# Side-chain substitutions in a nanobody against an Aeromonas CBS domain-containing protein

Target, a CBS domain-containing protein from Aeromonas: MRVAEMMSPAPIAVGVEDPLSQLSELLQSVTFHHFPVLAGGELVGVIKDTDIYRAMVLQGDTGAPLIASQIMTSHPITVGARMSVQSAANLMLSEGVSCLPVLDNAELIGIVTWKDMLKACVESDCFQG

Starting nanobody (VHH): DVQLVESGGGLVQAGGSLRVSCAASGRDTSFHAMGWFRQAPGKEREFVAAIIWIAGYTYYADSVKGRFTISRDSAKNTVYLQMNSLKPEDTAVYYCAASRRTLSLSSIRRGRLDYWGQGTQVTVSS

Modelled complex:
Amino acid sequence: MRVAEMMSPAPIAVGVEDPLSQLSELLQSVTFHHFPVLAGGELVGVIKDTDIYRAMVLQGDTGAPLIASQIMTSHPITVGARMSVQSAANLMLSEGVSCLPVLDNAELIGIVTWKDMLKACVESDCFQG
Amino acid sequence: DVQLVESGGGLVQAGGSLRVSCAASGRDTSFHAMGWFRQAPGKEREFVAAIIWIAGYTYYADSVKGRFTISRDSAKNTVYLQMNSLKPEDTAVYYCAASRRTLSLSSIRRGRLDYWGQGTQVTVSS
């Protein structure tokens, strides 16, 4: 199985200057917990729900406005669309990351998460013995 | 080779409602996002509403929030804008736009989409 067959295509992405208030509103509106961050179409980071919650606590303590570039994990580890699911799963484990943005010709086309890995495993009965 | 065709514009009294639609056709209509923009005479084009196609996530300019609703019909490759409680300041040419590329919500809001329709006139009389 290839990553492109498993991934969540056409992810909701945010911009580097997007304020925390918009990120918080987005999180409440969707079931996805990982948001790619783009600068001029280029993937520059990933924000997950815990990053947003931590930022909300910090902003509440200081009152300083926060934006996506200050909240994100920079230089995210990525995979290609044709990478095997096994290789992507090993990469998630070895790098300790919960998601991998999927690039094709430097363009963000999807995101694969640990939940996607678990779903595929369940659907193939991988725990059956 | 993608074409976007808007329809449903017209003249309506203030307080009234109007629905515009945008049908996409062509070889590859697998869009990441579609949206509505508008331009009044002598003003810059402004964002109205957008939908992230697969996720179904919608968002709006503050000036139309609560009055306008964007929706989609995936089988027809069509996006709609239901405009309620119309005001004279809503008078504009309304443009449909789409992107196959993944764009951030803010890039979409700024109009960084690849495909644009010809527009449909909406006129709200006082």

The site ran from target Pro9 through Gly15, with Asp18 nearby, the helical residues Leu26 and Ser29 on one side, and the strand residue Leu108 on the other. The binder met it with His32 in CDR1, Ile52, Ile54, Ala55 and Tyr57 in CDR2, and Thr102, Ser104, Leu105 and Ser106 in CDR3. Numbering is sequential along each chain, not an antibody scheme.

All structures and effects here came from computational prediction, and real binding may differ. Each mutant was built from and compared with the reference, the best design so far, initially the starting nanobody.

## Y57L and L105M

Binder Tyr57 lay against target Ile12, Leu26, Ser29 and Val30. Binder Leu105 shared Ile12 and Leu26 and made a backbone-to-backbone hydrogen bond with target Ala13. With Y57L and L105M, predicted engagement fell sharply, and no reliable complex emerged. Both replacements were hydrophobic, suggesting that this patch required a particular shape as well.

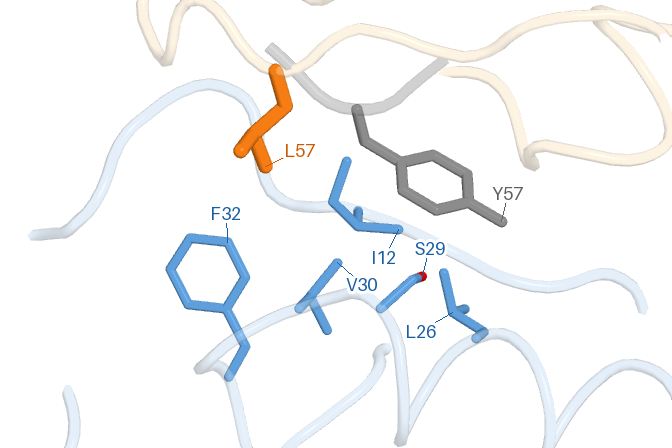
Y57L near target Ile12, Leu26, Ser29 and Val30, with the old side chain gray, the new one orange and target residues blue. Each close-up shows one of several predicted models, with close polar atoms joined by dashes; the text goes by what most predictions agree on, which may be fewer bonds.

## L103M and S104Y

In CDR3, Leu103 grazed target Ala13 and Leu38, while Ser104 rested on target Val14. The L103M and S104Y mutant ranked far below the reference and could not be placed dependably. A tyrosine ring may have been too large for the space beside Val14, although the methionine was not tested separately.

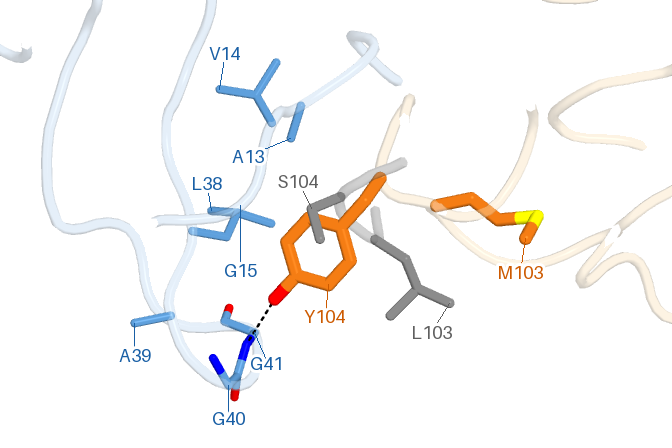
S104Y and L103M near target Ala13, Val14, Gly15 and Leu38.

## Y57V and T102I

Y57V shortened the tyrosine spanning target Ile12 and the helix. T102I replaced a threonine that contacted target Pro11 and Leu108 and hydrogen-bonded to the Leu108 backbone. Together they were expected to reduce affinity.

Binder Ile102 gave up the hydrogen bond but reached target Ile109. Val57 kept only Ile12 and Val30, and binder Ala55 lost Ile12. Binder Tyr59 picked up Leu26, but the poorer coverage by CDR2 plausibly explained the decline.

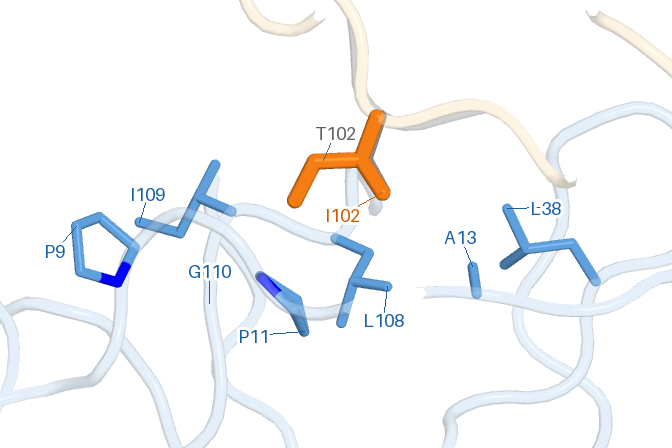
T102I near target Pro11, Leu108 and Ile109.

## S104T and L105T

These substitutions put threonine at the serine beside target Val14 and at the leucine against target Ile12 and Leu26. The predicted result was a loss. Binder Thr104 additionally touched target Ala13, Gly15 and Leu38. Thr105 kept the backbone bond and hydrogen-bonded to target Gln22, but left Ile12 and Leu26. The new contacts apparently did not repay the lost hydrophobic burial.

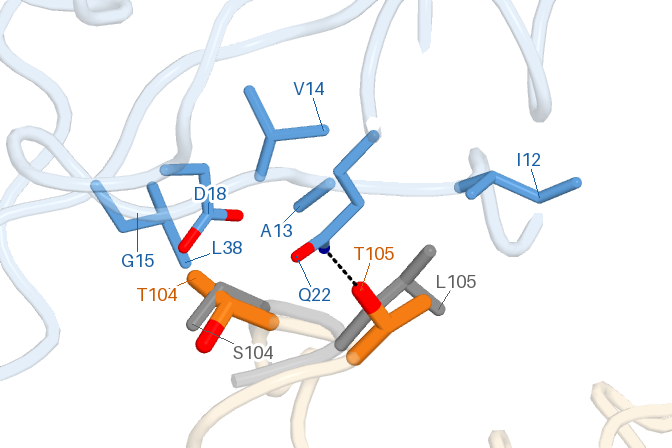
S104T and L105T near target Ile12, Val14, Gln22 and Leu38.

## H32M and L105Y

Binder His32 contacted target Ala10 and hydrogen-bonded to the Pro11 backbone, while binder Leu105 covered Ile12 and Leu26. H32M with L105Y was predicted to make a much poorer binder, with no trustworthy bound arrangement. Methionine could not supply histidine's hydrogen bond, and tyrosine may have fitted the leucine's space badly.

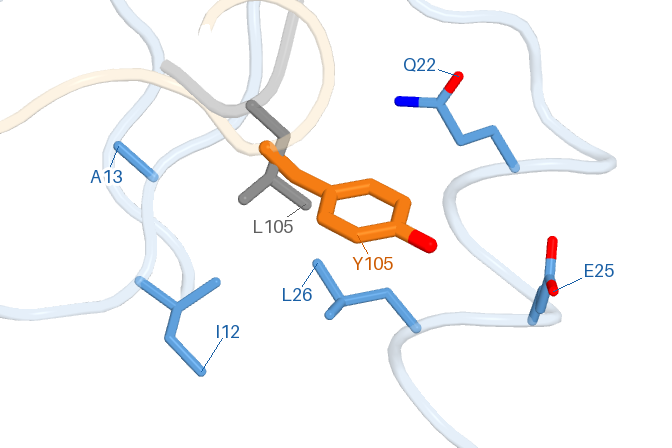
L105Y near target Ile12, Ala13, Gln22 and Leu26.

## H32S and S104A

H32S removed the ring beside target Ala10 and Pro11, and S104A removed the hydroxyl beside target Val14. Predicted engagement strengthened, and this mutant became the reference, carrying both substitutions forward.

Binder Ala104 kept the Val14 contact. Ser32 only brushed Ala10, without the Pro11 bond, and binder Ile54 also lost Ala10. These contacts did not explain the gain. One possibility was that alanine spared the cost of burying a hydroxyl against a nonpolar surface.

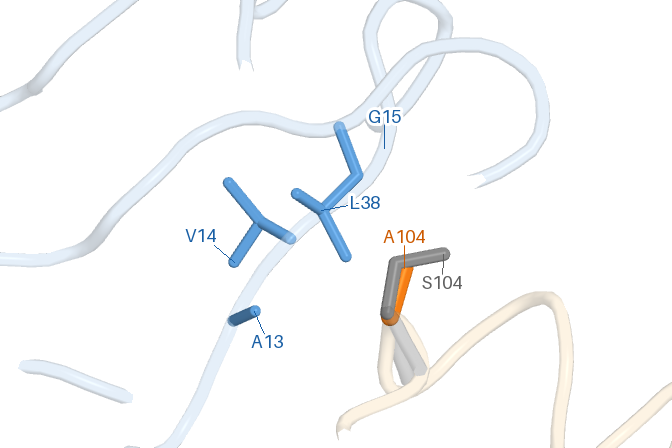
S104A near target Ala13, Val14, Gly15 and Leu38.

## I52L and A104G

Binder Ile52 rested on target Ile12, and Ala104 on target Val14. The I52L and A104G mutant ranked far below the new reference, and its position on the target was uncertain. Glycine removed the contacting methyl group and may have loosened CDR3, while leucine moved a branch point beside Ile12. Either could have been responsible.

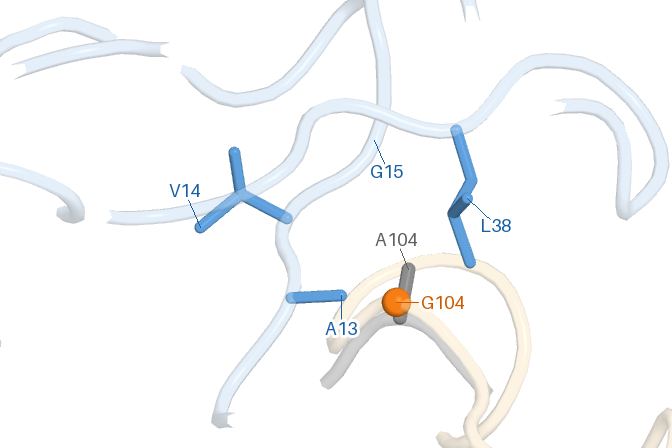
A104G near target Ala13, Val14, Gly15 and Leu38.

## Y57D and T102L

Y57D altered the ring over target Ile12, Leu26, Ser29 and Val30, and T102L the threonine at target Pro11 and Leu108. The pair was expected to reduce affinity greatly, and no convincing complex formed in the model. A short, charged aspartate probably suited the mostly nonpolar patch poorly, which left the leucine's effect unknown.

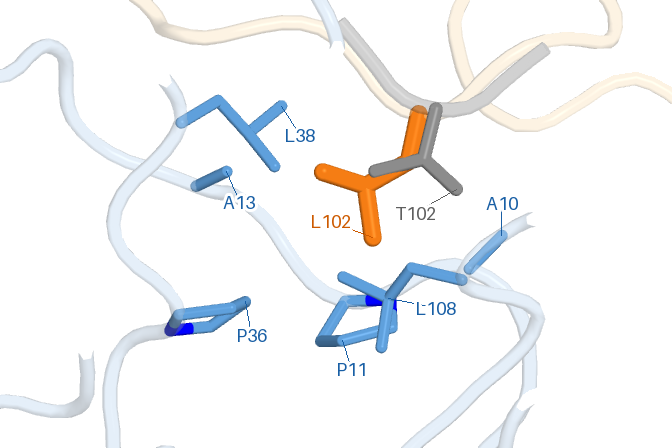
T102L near target Pro11, Leu38 and Leu108.

## T102E and L105D

Acidic side chains replaced binder Thr102, beside target Pro11 and Leu108, and binder Leu105, beside target Ile12 and Leu26. The prediction was a large loss, with no dependable binding geometry. Carboxylates are costly to strip of water, and neither hydrophobic surface offered an obvious compensating charge.

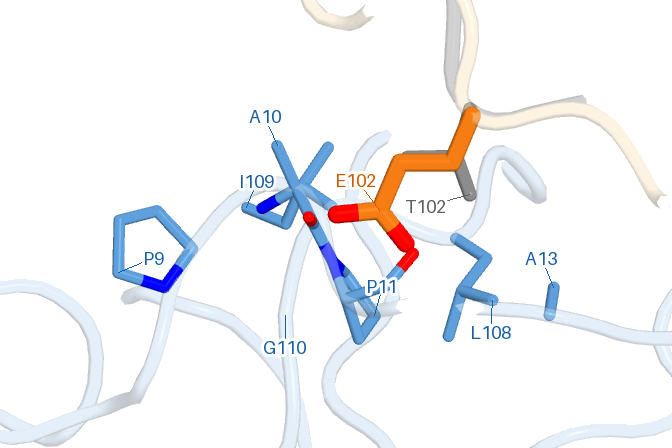
T102E, laid onto the reference pose, near target Pro11, Leu108 and Ile109.

## A55S and Y57I

In the reference, binder Ala55 touched target Ile12 and Phe32, and Tyr57 extended from Ile12 to the helix. A55S with Y57I was predicted to leave a far poorer binder. Ser55 made no persistent contact. Ile57, like valine earlier, reached only Ile12 and Val30, while binder Tyr59 took up Leu26. CDR2 seemed to have lost too much nonpolar coverage.

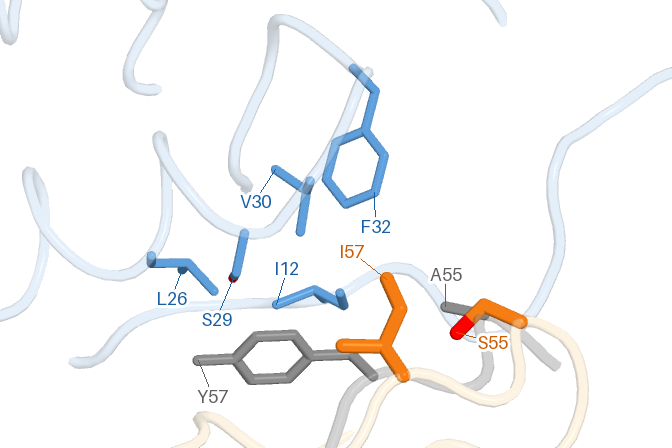
Y57I and A55S near target Ile12, Leu26, Val30 and Phe32.

## L105F and S106D

Next to binder Leu105, with its contacts to target Ile12, Ala13 and Leu26, Ser106 hydrogen-bonded to target Asp18. With L105F and S106D, computed engagement weakened greatly.

Phe105 merely skimmed target Ala13 and Gln22, and Asp106 skimmed Gly15. The hydrogen bonds to Ala13 and Asp18 disappeared, as did that from binder Thr102 to target Leu108. A bulky ring and repulsion between aspartates may have dislodged CDR3.

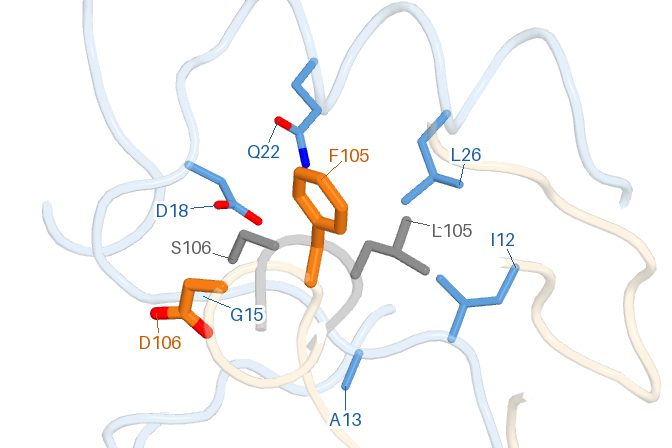
L105F and S106D near target Ile12, Ala13, Asp18 and Leu26.

## L105F and S106R

Phenylalanine again replaced the leucine on target Ile12 and Leu26, while arginine replaced the serine bonded to target Asp18. This mutant ranked far below the reference and lacked a credible docked structure. Arginine can pair with aspartate, but it may have been too long here, or unable to offset the phenylalanine.

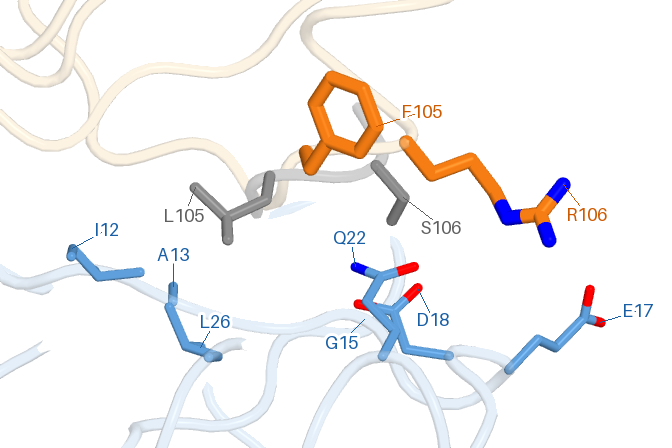
L105F and S106R near target Ile12, Glu17, Asp18 and Leu26.

## I54K and L103A

Binder Ile54 contacted target Pro9, and Leu103 lay at the fringe of target Ala13 and Leu38. I54K with L103A was expected to leave affinity about the same, and the reference was kept.

Lys54 still met Pro9, perhaps through its hydrocarbon stem, and Ala103 remained marginal. Binder Arg101 gained contact with target Glu107, while Tyr57 lost target Ser29. Both substituted positions appeared tolerant.

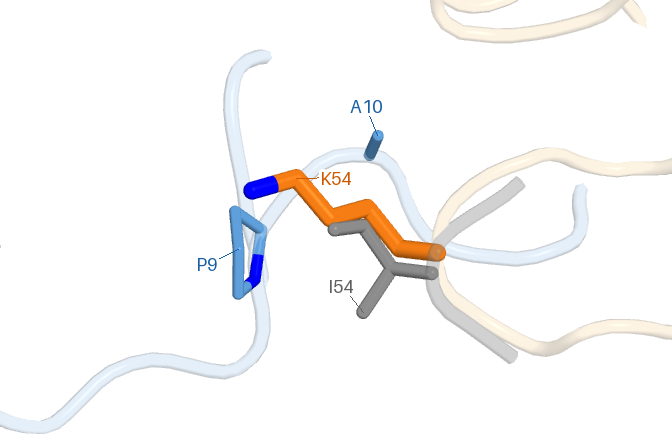
I54K near target Pro9 and Ala10.

## A55M and R101N

A55M enlarged the alanine against target Ile12 and Phe32, and R101N neutralized an arginine lightly touching target Glu107. The predicted consequence was a large loss. Binder Met55 and Asn101 kept the same partners, so the contacts offered no explanation. Crowding at 55 and a lost charge attraction at 101 were both possible.

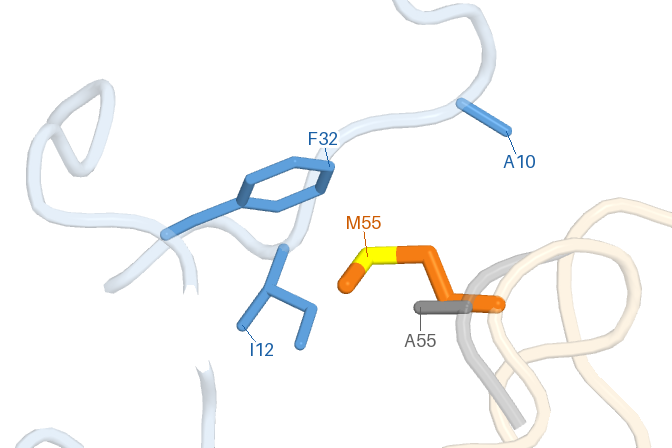
A55M near target Ala10, Ile12 and Phe32.

## Y57N and S106L

Y57N replaced the ring against target Ile12 and the helix, while S106L replaced the hydroxyl bonded to target Asp18. The mutant was predicted to bind far more weakly and could not be positioned with confidence. Asparagine probably covered too little of the patch, and a leucine side chain could not hydrogen-bond to the carboxylate.

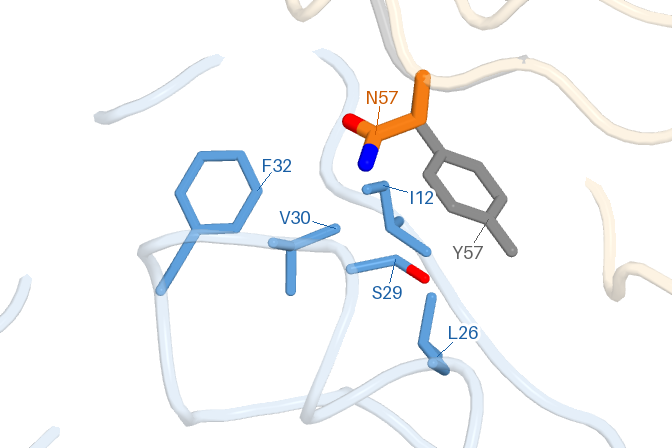
Y57N, laid onto the reference pose, near target Ile12, Leu26, Ser29 and Val30.

## L105Y and R109Q

Binder Leu105 sat against target Ile12 and Leu26, and binder Arg109 grazed target Gln22. With L105Y and R109Q, predicted engagement dropped steeply. Tyr105 contacted Gln22 instead of the hydrophobic pair and lost the backbone bond to target Ala13, while Gln109 had no lasting partner. As with phenylalanine, the ring seemed unable to occupy the leucine's place.

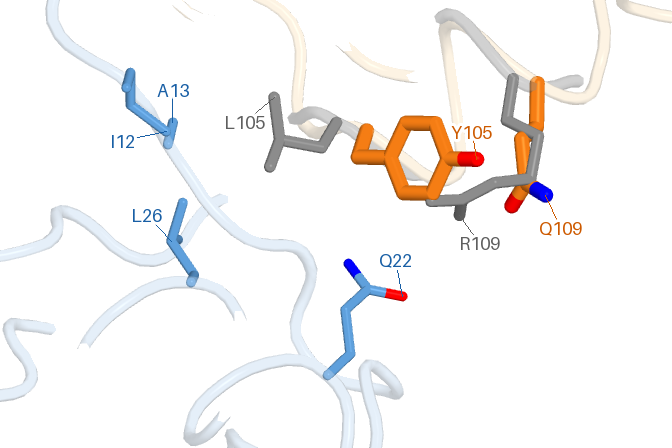
L105Y and R109Q near target Ile12, Ala13, Gln22 and Leu26.

## S32Y and T102I

Binder Ser32 was only just in reach of target Ala10. Thr102 contacted target Pro11 and Leu108 and hydrogen-bonded to the latter's backbone. S32Y with T102I ranked above the reference and replaced it, so both substitutions were carried forward.

Tyr32 leaned on Ala10 and restored the hydrogen bond to the Pro11 backbone, and binder Ile54 regained Ala10. Ile102 again traded its hydrogen bond for contact with target Ile109. The credit could not be divided, but the result suggested that Y57V had caused the earlier decline seen with T102I.

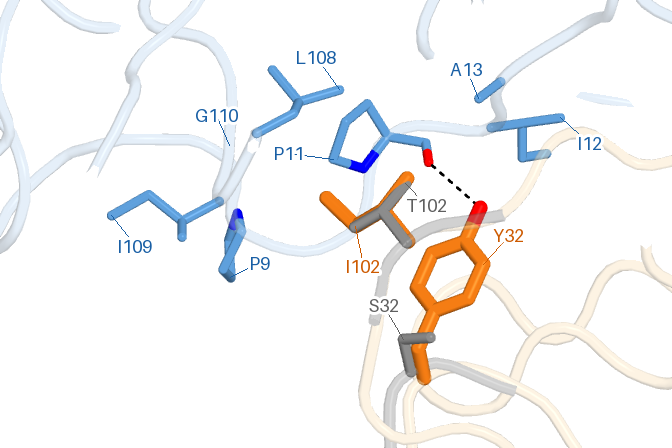
T102I and S32Y near target Pro11, Ile12, Leu108 and Ile109.

## I52P and L105V

Binder Ile52 and Leu105 both contacted target Ile12, and the leucine also reached Leu26. I52P with L105V was expected to reduce affinity. Pro52 retained Ile12, and binder Ile54 gained target Phe32. Val105 kept the backbone bond to target Ala13 but lost both hydrophobic contacts. Like threonine, it was probably too short, though proline may also have strained CDR2.

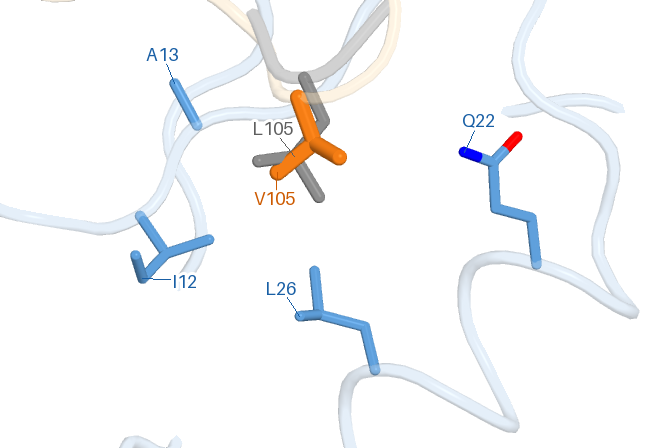
L105V near target Ile12, Ala13, Gln22 and Leu26.

## The resulting design

The best design overall carried H32Y, T102I and S104A relative to the start: DVQLVESGGGLVQAGGSLRVSCAASGRDTSFYAMGWFRQAPGKEREFVAAIIWIAGYTYYADSVKGRFTISRDSAKNTVYLQMNSLKPEDTAVYYCAASRRILALSSIRRGRLDYWGQGTQVTVSS

It ranked far above the starting nanobody, and its interface was predicted with confidence.

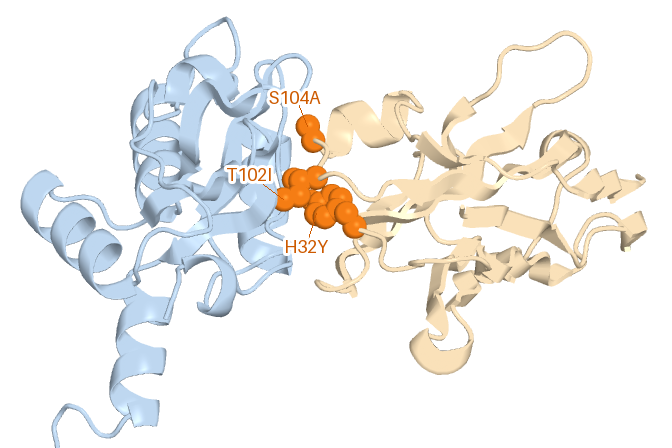
The whole final complex, with the target pale blue, the binder pale orange and side chains differing from the start as orange spheres.

## What the predictions favor

The predictions favored close hydrophobic cover around target Ile12, supplied by binder Ile52, Ala55, Tyr57 and Leu105. Position 57 appeared to need tyrosine's reach to target Leu26, Ser29 and Val30. Position 105 appeared to need leucine's length and shape, touching Ile12 and Leu26 while its backbone bonded to Ala13. Every mutant altering either position fared worse, although each carried a second substitution.

Around this core, the favored binder had tyrosine at 32 for target Ala10 and the Pro11 backbone, isoleucine at 102 for target Pro11, Leu108 and Ile109, and a small alanine at 104 for target Val14. Polar contacts came from binder Ser106 to target Asp18 and from binder Arg109 to target Gln22. Positions 54 and 103 seemed more forgiving.

The predictions argued against smaller side chains at 57, aromatic or shortened ones at 105, and acidic groups facing the hydrophobic patches or Asp18. More tentatively, they disfavored tyrosine or glycine at 104, replacing Ile52 or Ala55, and giving up the hydroxyl at 106.